# Nanobody variants against ribulose-phosphate 3-epimerase

The target was ribulose-phosphate 3-epimerase.

Target sequence: MYLIAPSILSADFARLGEEVTRVLASGADWIHFDVMDNHFVPNLTIGPAVAAALKPYLGRPQGGRALLDVHLMVQPVDALVEAFAAAGADLISFHPEASLHVDRTLQLIRTAGCKTGLAFNPATPLEVLEYVIDKVDLVLVMSVNPGFGGQSFLDAALLKLERARRLIDASGRDIRLEVDGGIKIGNIQRAAAAARPRPPPRARRTQGQPPRRAPRRPESRPLTVRTP

Starting nanobody: EVQLLESGGGEVQPGGSLRLSCAASGFTFSDYKMSWYRQAPGKQREWVSTIIVTGPTAYAESVKGRFTISRDNAKNTLYLQMSSLRAEDTAVYYCATEIVKDSWDYYDSEGTYWGQGTLVTVKP

Backbone model:
């Protein structure tokens, strides 16, 4: 099982509110907001004013509102973090290559009141997680190179999803895993299988640790899929 | 229990000014972003402004340059200074916060807390 996060990248921007309403009516879980600056990636998209304009449209038919999942493909990163947080972002992810100070950027996102994400291009190794995993709330695995919609899924991303899932499970933290790029009916089940949680056998959370504030159900949808 | 109590609404002439206040309790005010929303009769509630923990602010285009959001963490109070008021600013104004640090259930409305609102009437 997986959560669905449609991107606004291919939407009709002149009717973006209607587009968002329609995808949420069709069962989308999050709204993925691809921010490109024509410097970090060779395309230009949208800024925080558009995110602010979308706030009235995030309501879901079943109640509540969708998470606004902001993916920054920009350099520099930090100034846009605060702007998007003020505009209504719930989750802000950025690429480690875009920040000279990944630890500080993660702290800035958290201090701004957002969940933190790190996004990994197809060739980018996951090792930066080793020293910052306590500040990461989401890992985004790119299965295509960023900058355009419509690219084909890279099967090597399945190996990276498996590795990311293992790092997340070993951390013991509630870190979400997201995949972006070329996801379609033919590959979505393989991505979900690669991302399946593999908790340690006999993990003894109750030995010296209190339960979380409310009993958490096991995550039934551990992967979020960014869809076009 | 989270409580948000708005005050300062009232009747004003076009071009006038009002300052709204929102007293907050039941949570660590300084840890969360705060927002103002408004709802005119017969319309959907719309976002007005947000101030995040570190100070930066954002405004709806319709109020930019006329409204100023601010907060006083020592008093657990959010403010909205409204100036150059127009008839279209007539609405019930709501203070809101999203207490969502530990949850991925944003599609669930239980993470957003609202005040009961204060009425602002700008005479035509």
């Amino acid at each position: 099982m997986y959560l669905i996060a449609p991107s606004i990248l291919s939407a009709d921007f002149a009717r973006l509110g209607e587009e968002v309403t329609r995808v949420l009516a069709s069962g989308a879980d999050w709204i993925h907001f691809d921010v490109m600056d024509n410097h970090f990636v060779p395309n230009l998209t949208i800024g925080p004013a558009v995110a602010a304009a979308l706030k009235p449209y995030l309501g879901r038919p079943q109640g509540g509102r969708a998470l606004l999942d902001v993916h920054l493909m920009v350099q520099p990163v930090d100034a846009l973090v605060e702007a998007f947080a003020a505009a209504g972002a719930d989750l802000i992810s950025f690429h480690p290559e875009a920040s000279l100070h990944v630890d500080r950027t993660l702290q800035l996102i958290r201090t701004a009141g957002c969940k933190t994400g790190l996004a990994f291009n197809p060739a980018t190794p996951l090792e930066v997680l080793e020293y910052v995993i306590d500040k990461v709330d989401l890992v985004l695995v790119m299965s295509v190179n960023p900058g355009f919609g419509g690219q084909s899924f890279l099967d090597a991303a399945l190996l990276k999803l498996e590795r990311a899932r293992r790092l997340i499970d070993a951390s013991g933290r509630d870190i979400r895993l997201e995949v972006d790029g070329g996801i379609k009916i033919g590959n979505i089940q393989r991505a979900a299988a690669a991302a399946r949680p593999r908790p340690p056998p006999r993990a003894r959370r109750t030995q010296g640790q209190p339960p979380r504030r409310a009993p958490r159900r096991p995550e039934s949808r551990p992967l979020t899929v960014r869809t076009p | 229990e989270v409580q948000l109590l708005e005050s300062g609404g009232g009747e004003v002439q076009p071009g006038g000014s009002l300052r709204l206040s929102c007293a907050a309790s039941g949570f660590t005010f300084s840890d969360y972003k705060m927002s103002w929303y408004r709802q005119a009769p017969g319309k959907q509630r719309e976002w007005v402004s947000t101030i995040i923990v570190t100070g930066p602010t954002a405004y709806a285009e319709s109020v930019k340059g006329r409204f100023t959001i601010s907060r006083d963490n020592a008093k657990n109070t959010l403010y909205l200074q409204m100036s150059s008021l127009r008839a279209e600013d007539t609405a019930v104004y709501y203070c809101a916060t999203e207490i969502v640090k530990d949850s991925w259930d944003y599609y669930d409305s239980e993470g957003t807390y609202w005040g009961q609102g204060t009425l602002v009437t700008v005479k035509p």

All structures and binding outcomes here were predicted by computation, and none was measured experimentally.

## Asp102 to Tyr

The binder's Asp102, in CDR3, grazed the target's Lys115 and Arg216. When Tyr was introduced, the prediction was looser binding. No reliable pose emerged, so contacts could not explain the loss.

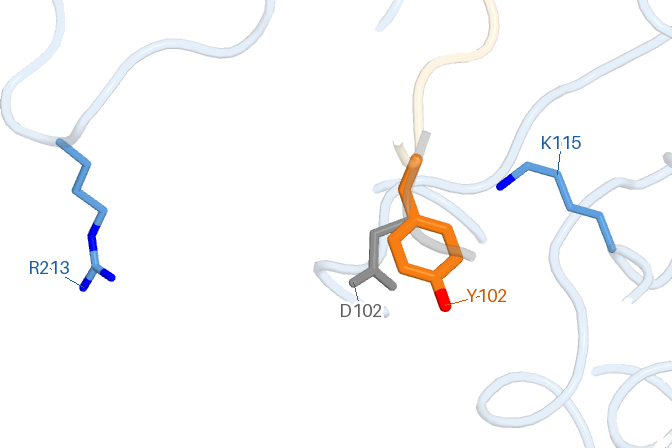
Asp102 to Tyr, with the old side chain gray, the new one orange, and target Lys115 and Arg213 blue. Dashes in these pictures mark polar contacts in a single prediction; the text follows the consensus of the predictions, so the two can differ.

## Ser103 to Phe and Tyr106 to Glu

In CDR3, Ser103 made a backbone hydrogen bond to target Lys115, and Tyr106 lay against target Leu67 and Lys115. Once both swaps were in the sequence, predicted affinity was lower. The binding geometry was uncertain, and neither swap could be blamed alone.

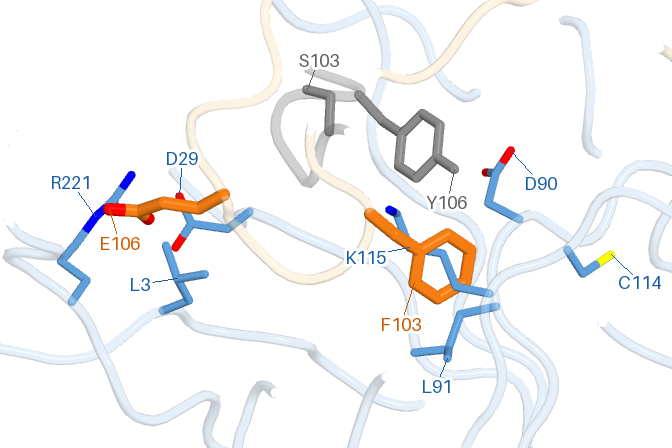
Ser103 to Phe and Tyr106 to Glu, laid onto the earlier pose near target Asp90, Leu91 and Lys115.

## Pro56 to Ala

Pro56, in CDR2, rested against Glu82 on a target helix. The bottom line on Ala was greatly improved predicted binding, and this design replaced the start as the incumbent. Ala56 touched the same residue, so the gain may have come from lifting proline's constraint on the backbone.

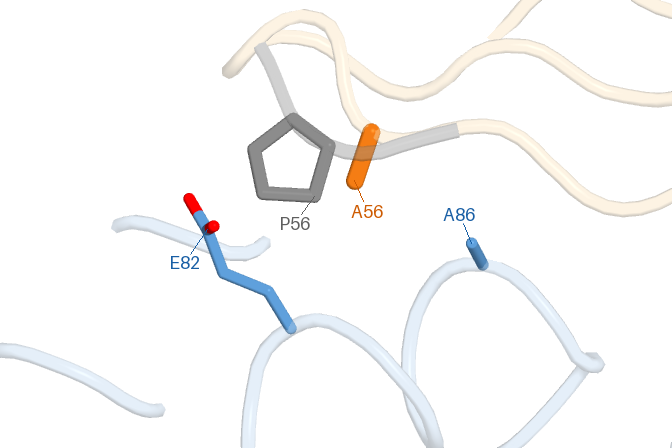
Pro56 to Ala beside target Glu82 and Ala86.

## Ile52 to Lys and Asp105 to Gly

Ile52, in CDR2, covered target Ala85, Ala86 and Ala112, while Asp105, in CDR3, had no steady partner. The modelled variant looked like a far worse binder than the incumbent. It could not be placed reliably. A charge among alanine methyl groups was a plausible cause, though glycine may also have loosened CDR3.

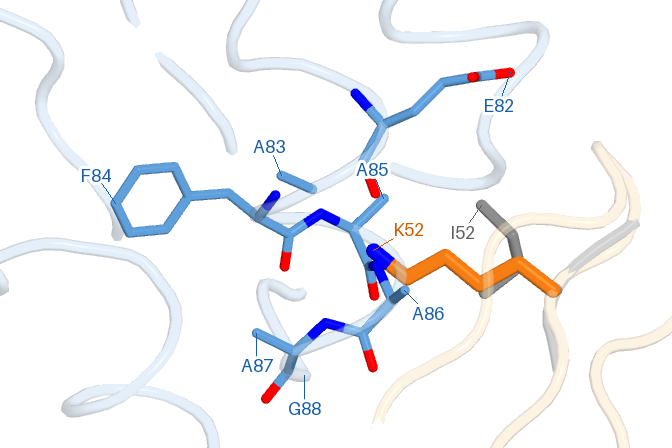
Ile52 to Lys, laid onto the earlier pose near target Glu82, Ala85 and Ala86.

## Val100 to Arg and Ser109 to Asp

In CDR3, Val100 made no lasting contact and Ser109 brushed target Gly64. With both swaps made, the incumbent was outperformed in predicted binding, and the pair was carried forward.

Asp109 met target Gly63 and hydrogen-bonded to the Gly64 backbone. Binder Ser103 and Tyr106 gained backbone hydrogen bonds to target Lys115 and Arg65, respectively. Better anchoring of CDR3 perhaps outweighed the new arginine's proximity to the like-charged Arg65.

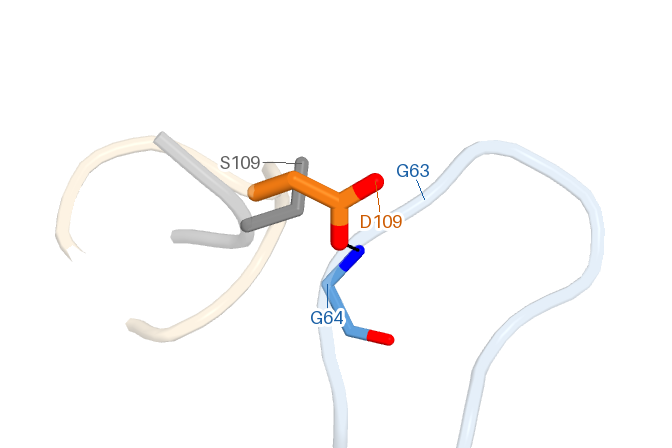
Ser109 to Asp beside target Gly63 and Gly64.

## Ile52 to Trp and Asp108 to Ile

Ile52 sat on the target's alanine patch, and Asp108, in CDR3, skimmed target Gly63 and Gly64. When Trp and Ile were put into the binder, computed affinity fell sharply. No dependable pose was found. The indole may have been too bulky for the patch, but its effect was not isolated.

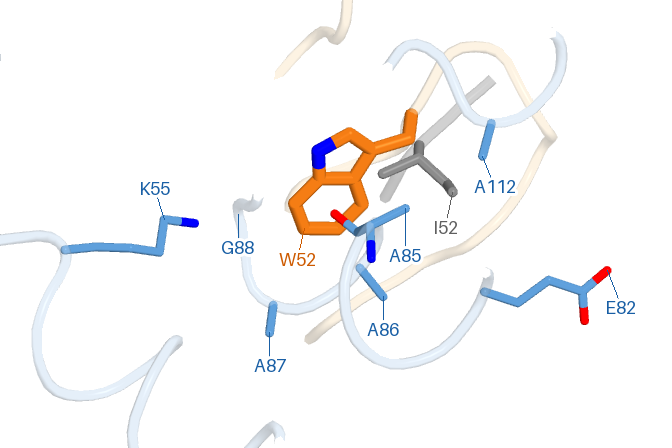
Ile52 to Trp near target Ala85, Ala86 and Ala112.

## Asp102 to Trp

Binder Asp102 made only glancing contact with target Lys115. Introducing Trp led to looser predicted binding. The ring reached target Leu67, Asp90 and Lys115, but binder Ser103 lost its bond to Lys115, and binder Tyr107 left target Asp29. Since Tyr also fared poorly here, a large aromatic group probably disturbed the loop's fit.

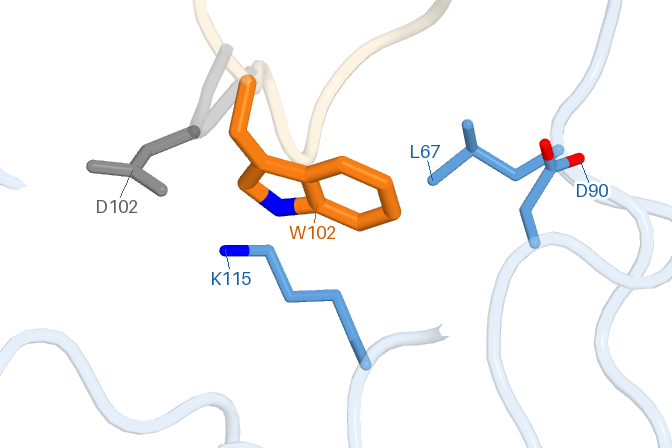
Asp102 to Trp with target Leu67, Asp90 and Lys115.

## Val53 to Gly and Thr112 to Ile

Val53, in CDR2, lightly touched target Thr111, and Thr112, in CDR3, had no steady partner. Once both swaps were present, expected affinity was higher, and this design became the incumbent.

Neither new residue held the target, and binder Thr54 lost contact with target Thr111. However, Lys33 in CDR1 now hydrogen-bonded to the backbone of target Ala85 and Ala89, clear of the target's positive Lys55 and Arg65. The benefit therefore seemed indirect and could have come from either swap.

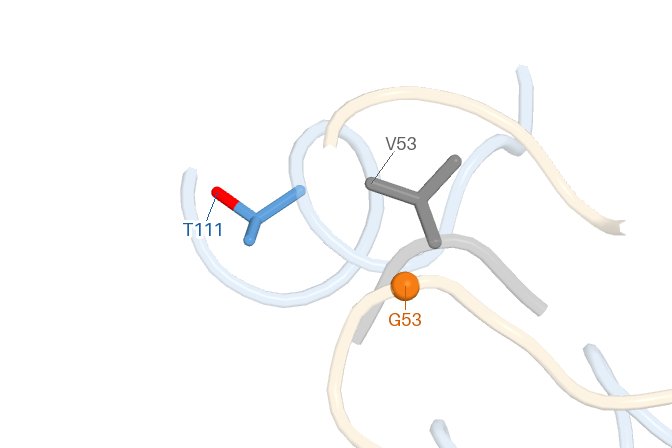
Val53 to Gly beside target Thr111.

## Lys33 to Val and Glu98 to Arg

Binder Lys33 held those backbone bonds, while Glu98, in CDR3, formed a salt bridge with target Arg65, close to target Asp90. The predicted verdict on this pair was much poorer binding. Val33 only grazed target Ala112 and Gly113, and Arg98 set a positive charge beside Arg65. Lost hydrogen bonds and charge repulsion could both have contributed.

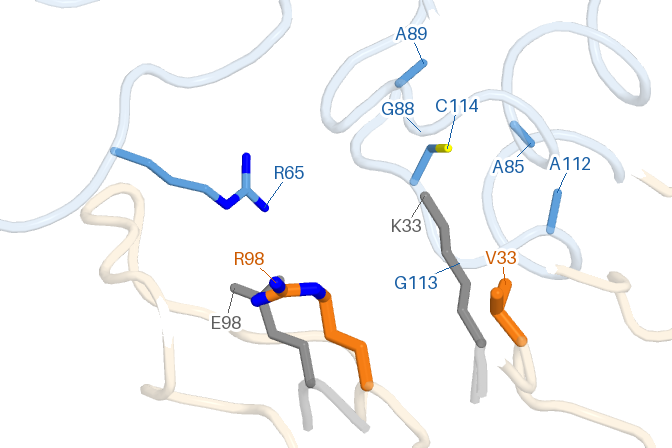
Lys33 to Val and Glu98 to Arg near target Arg65, Ala85 and Ala89.

## Ala56 to Val and Ala58 to Leu

These CDR2 alanines lay against target Glu82 and Ala86, respectively. In the model, the variant looked far weaker than the incumbent. Both contacts persisted and Leu58 added target Ala87, but binder Trp104 and Tyr107 lost their packing with target Pro218 and Asp29. Branched hydrophobic bulk against the helix may have altered how the binder sat.

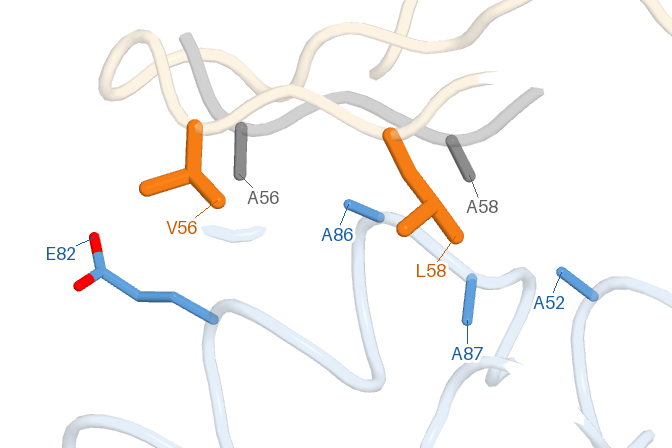
Ala56 to Val and Ala58 to Leu with target Glu82, Ala86 and Ala87.

## Ala58 to Asn

Binder Ala58, touching target Ala86, was next changed alone. With Asn in place, the incumbent was matched in predicted binding and was retained. Asn58 reached target Ala86 and Ala87, as Leu had, suggesting that this wider contact was neither harmful nor useful in itself.

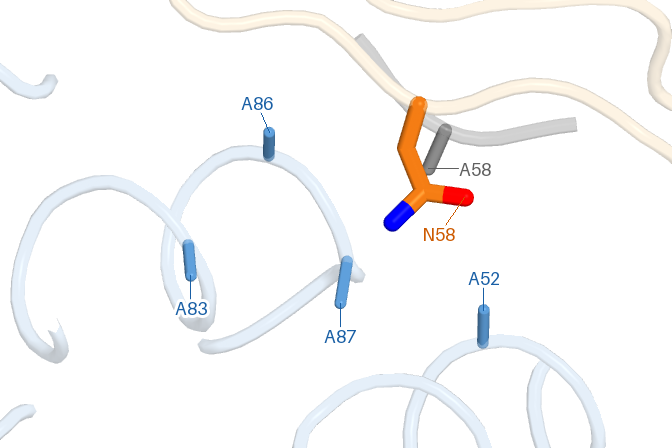
Ala58 to Asn near target Ala86 and Ala87.

## Ile52 to Lys and Thr54 to Gly

In CDR2, Ile52 contacted the target's alanine patch and Glu82, to which Thr54 hydrogen-bonded. When both swaps entered the binder, predicted affinity dropped steeply. The pose was again unresolved, consistent with lysine suiting the patch poorly, although removing the threonine hydroxyl may also have mattered.

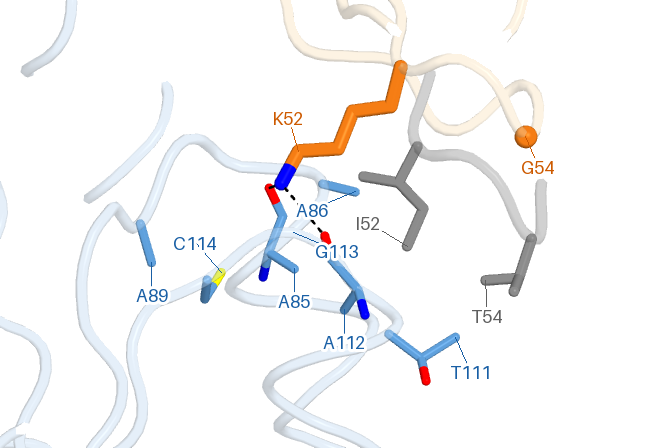
Ile52 to Lys and Thr54 to Gly near target Ala85, Ala86, Thr111 and Ala112.

## Lys33 to Met and Tyr107 to Trp

Binder Lys33 bonded to the target backbone, while Tyr107, in CDR3, hydrogen-bonded to target Asp29 and leaned on target Arg60. Introducing Met and Trp gave looser computed binding.

Met33 scarcely reached target Ala85 and Ala112. Trp107 lay against target Arg65, Leu67 and Asp90, with a backbone bond to Arg65, and binder Asp109 lost its bond to target Gly64. The new packing apparently did not repay the lost polar contacts.

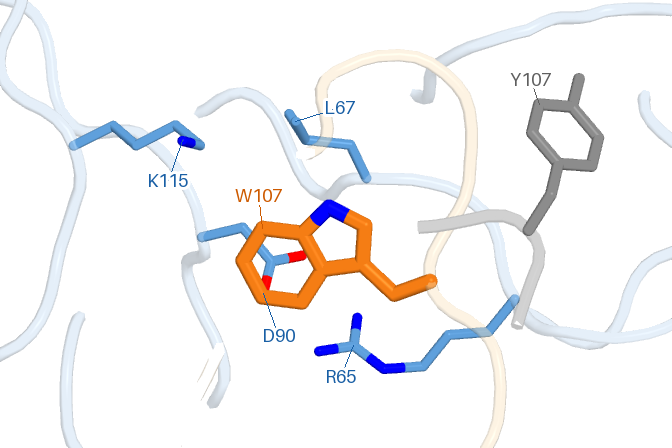
Tyr107 to Trp, with the old binder laid onto the new pose near target Arg65, Leu67 and Asp90.

## Ala56 to Met

Binder Ala56 touched target Glu82. Once Met was in the sequence, predicted affinity was essentially unchanged, and Ala stayed. Met56 added target Ala83 and Ala86, perhaps offset by CDR3 losing a contact with target Pro218 and a bond to target Gly64. A flexible, unbranched side chain seemed to fit here.

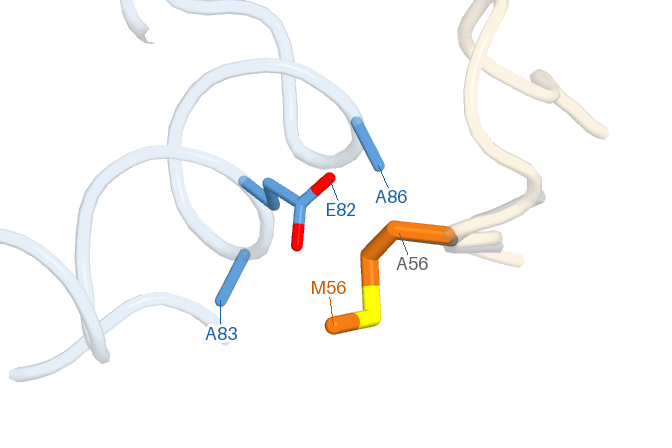
Ala56 to Met with target Glu82, Ala83 and Ala86.

## Asp105 to Glu and Glu110 to Pro

In CDR3, Asp105 rested on target Pro218, and Glu110 had no stable contact. The bottom line was poorer predicted binding. Pro110 met target Gly64, but binder Glu105 and Trp104 were out of contact with Pro218, and binder Tyr107 released target Asp29. Either swap might have reshaped the loop.

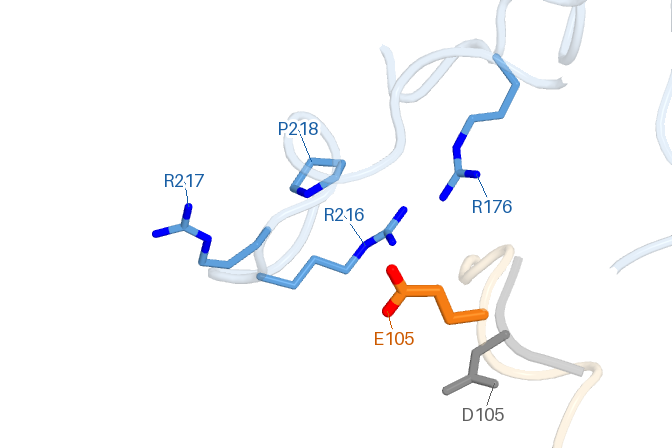
Asp105 to Glu near target Arg176, Arg217 and Pro218.

## Thr50 to Tyr

Thr50, in CDR2, just reached target Lys55 and Ala86. The Tyr variant looked like a far worse binder than the incumbent in the prediction. Tyr50 pressed against both residues and hydrogen-bonded to the Ala86 backbone, but binder Lys33 lost target Ala85, and binder Ile52 lost target Glu82. The ring probably displaced more valuable interactions.

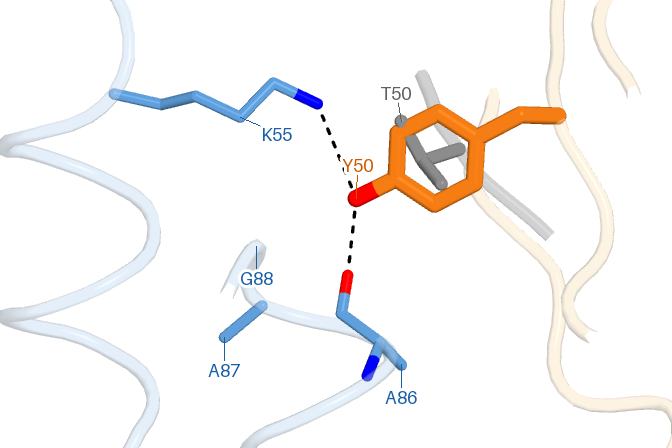
Thr50 to Tyr beside target Lys55 and Ala86.

## Ile52 to Arg

Binder Ile52 lay against target Glu82, Ala85, Ala86 and Ala112. With this swap made, the incumbent remained by far the better predicted binder.

Arg52 formed a salt bridge with Glu82 and hydrogen bonds to the Ala85 and Ala112 backbone, but the pose shifted and binder Lys33 lost its own bonds. Together with the Lys and Trp designs, this suggested that the site favored a compact, nonpolar side chain.

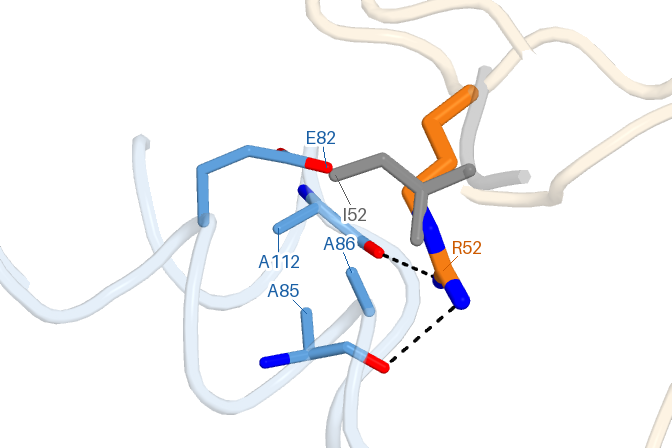
Ile52 to Arg with target Glu82, Ala85, Ala86 and Ala112.

## The final design and the target's preferences

The best design combined Val53 to Gly, Pro56 to Ala, Val100 to Arg, Ser109 to Asp and Thr112 to Ile. It was predicted to bind far better than the start, with a confidently modelled interface.

Final sequence: EVQLLESGGGEVQPGGSLRLSCAASGFTFSDYKMSWYRQAPGKQREWVSTIIGTGATAYAESVKGRFTISRDNAKNTLYLQMSSLRAEDTAVYYCATEIRKDSWDYYDDEGIYWGQGTLVTVKP

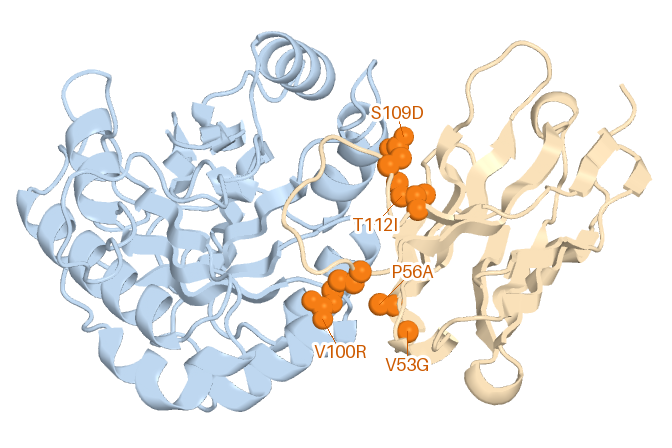
The final complex, with the target pale blue, the binder pale orange and side chains differing from the start as orange spheres.

Along the target helix bearing Glu82, Ala85 and Ala86, the predictions favored a compact CDR2, with aliphatic Ile52, hydrogen-bonding Thr54 and a small residue at position 50. Ala in place of Pro56 gave the only isolated gain, while Met56 and Asn58 were each tolerated. Nearby, they favored keeping the binder's Lys33 amine for the target backbone and its acidic Glu98 for target Arg65, though both were changed only in paired swaps.

In CDR3, the favored design used aromatic side chains. Trp104, never varied, nestled among target residues including Trp30, Leu67, Leu91 and Leu138. Tyr106 paired with the backbone of target Arg65, and Tyr107 bonded to target Asp29, with the binder's short, polar Asp109 holding target Gly64.

The predictions disfavored aromatics at binder positions 50 and 102, positive charge or great bulk at 52, and Val56 combined with Leu58. Added contacts generally did not help when they came at the expense of existing ones.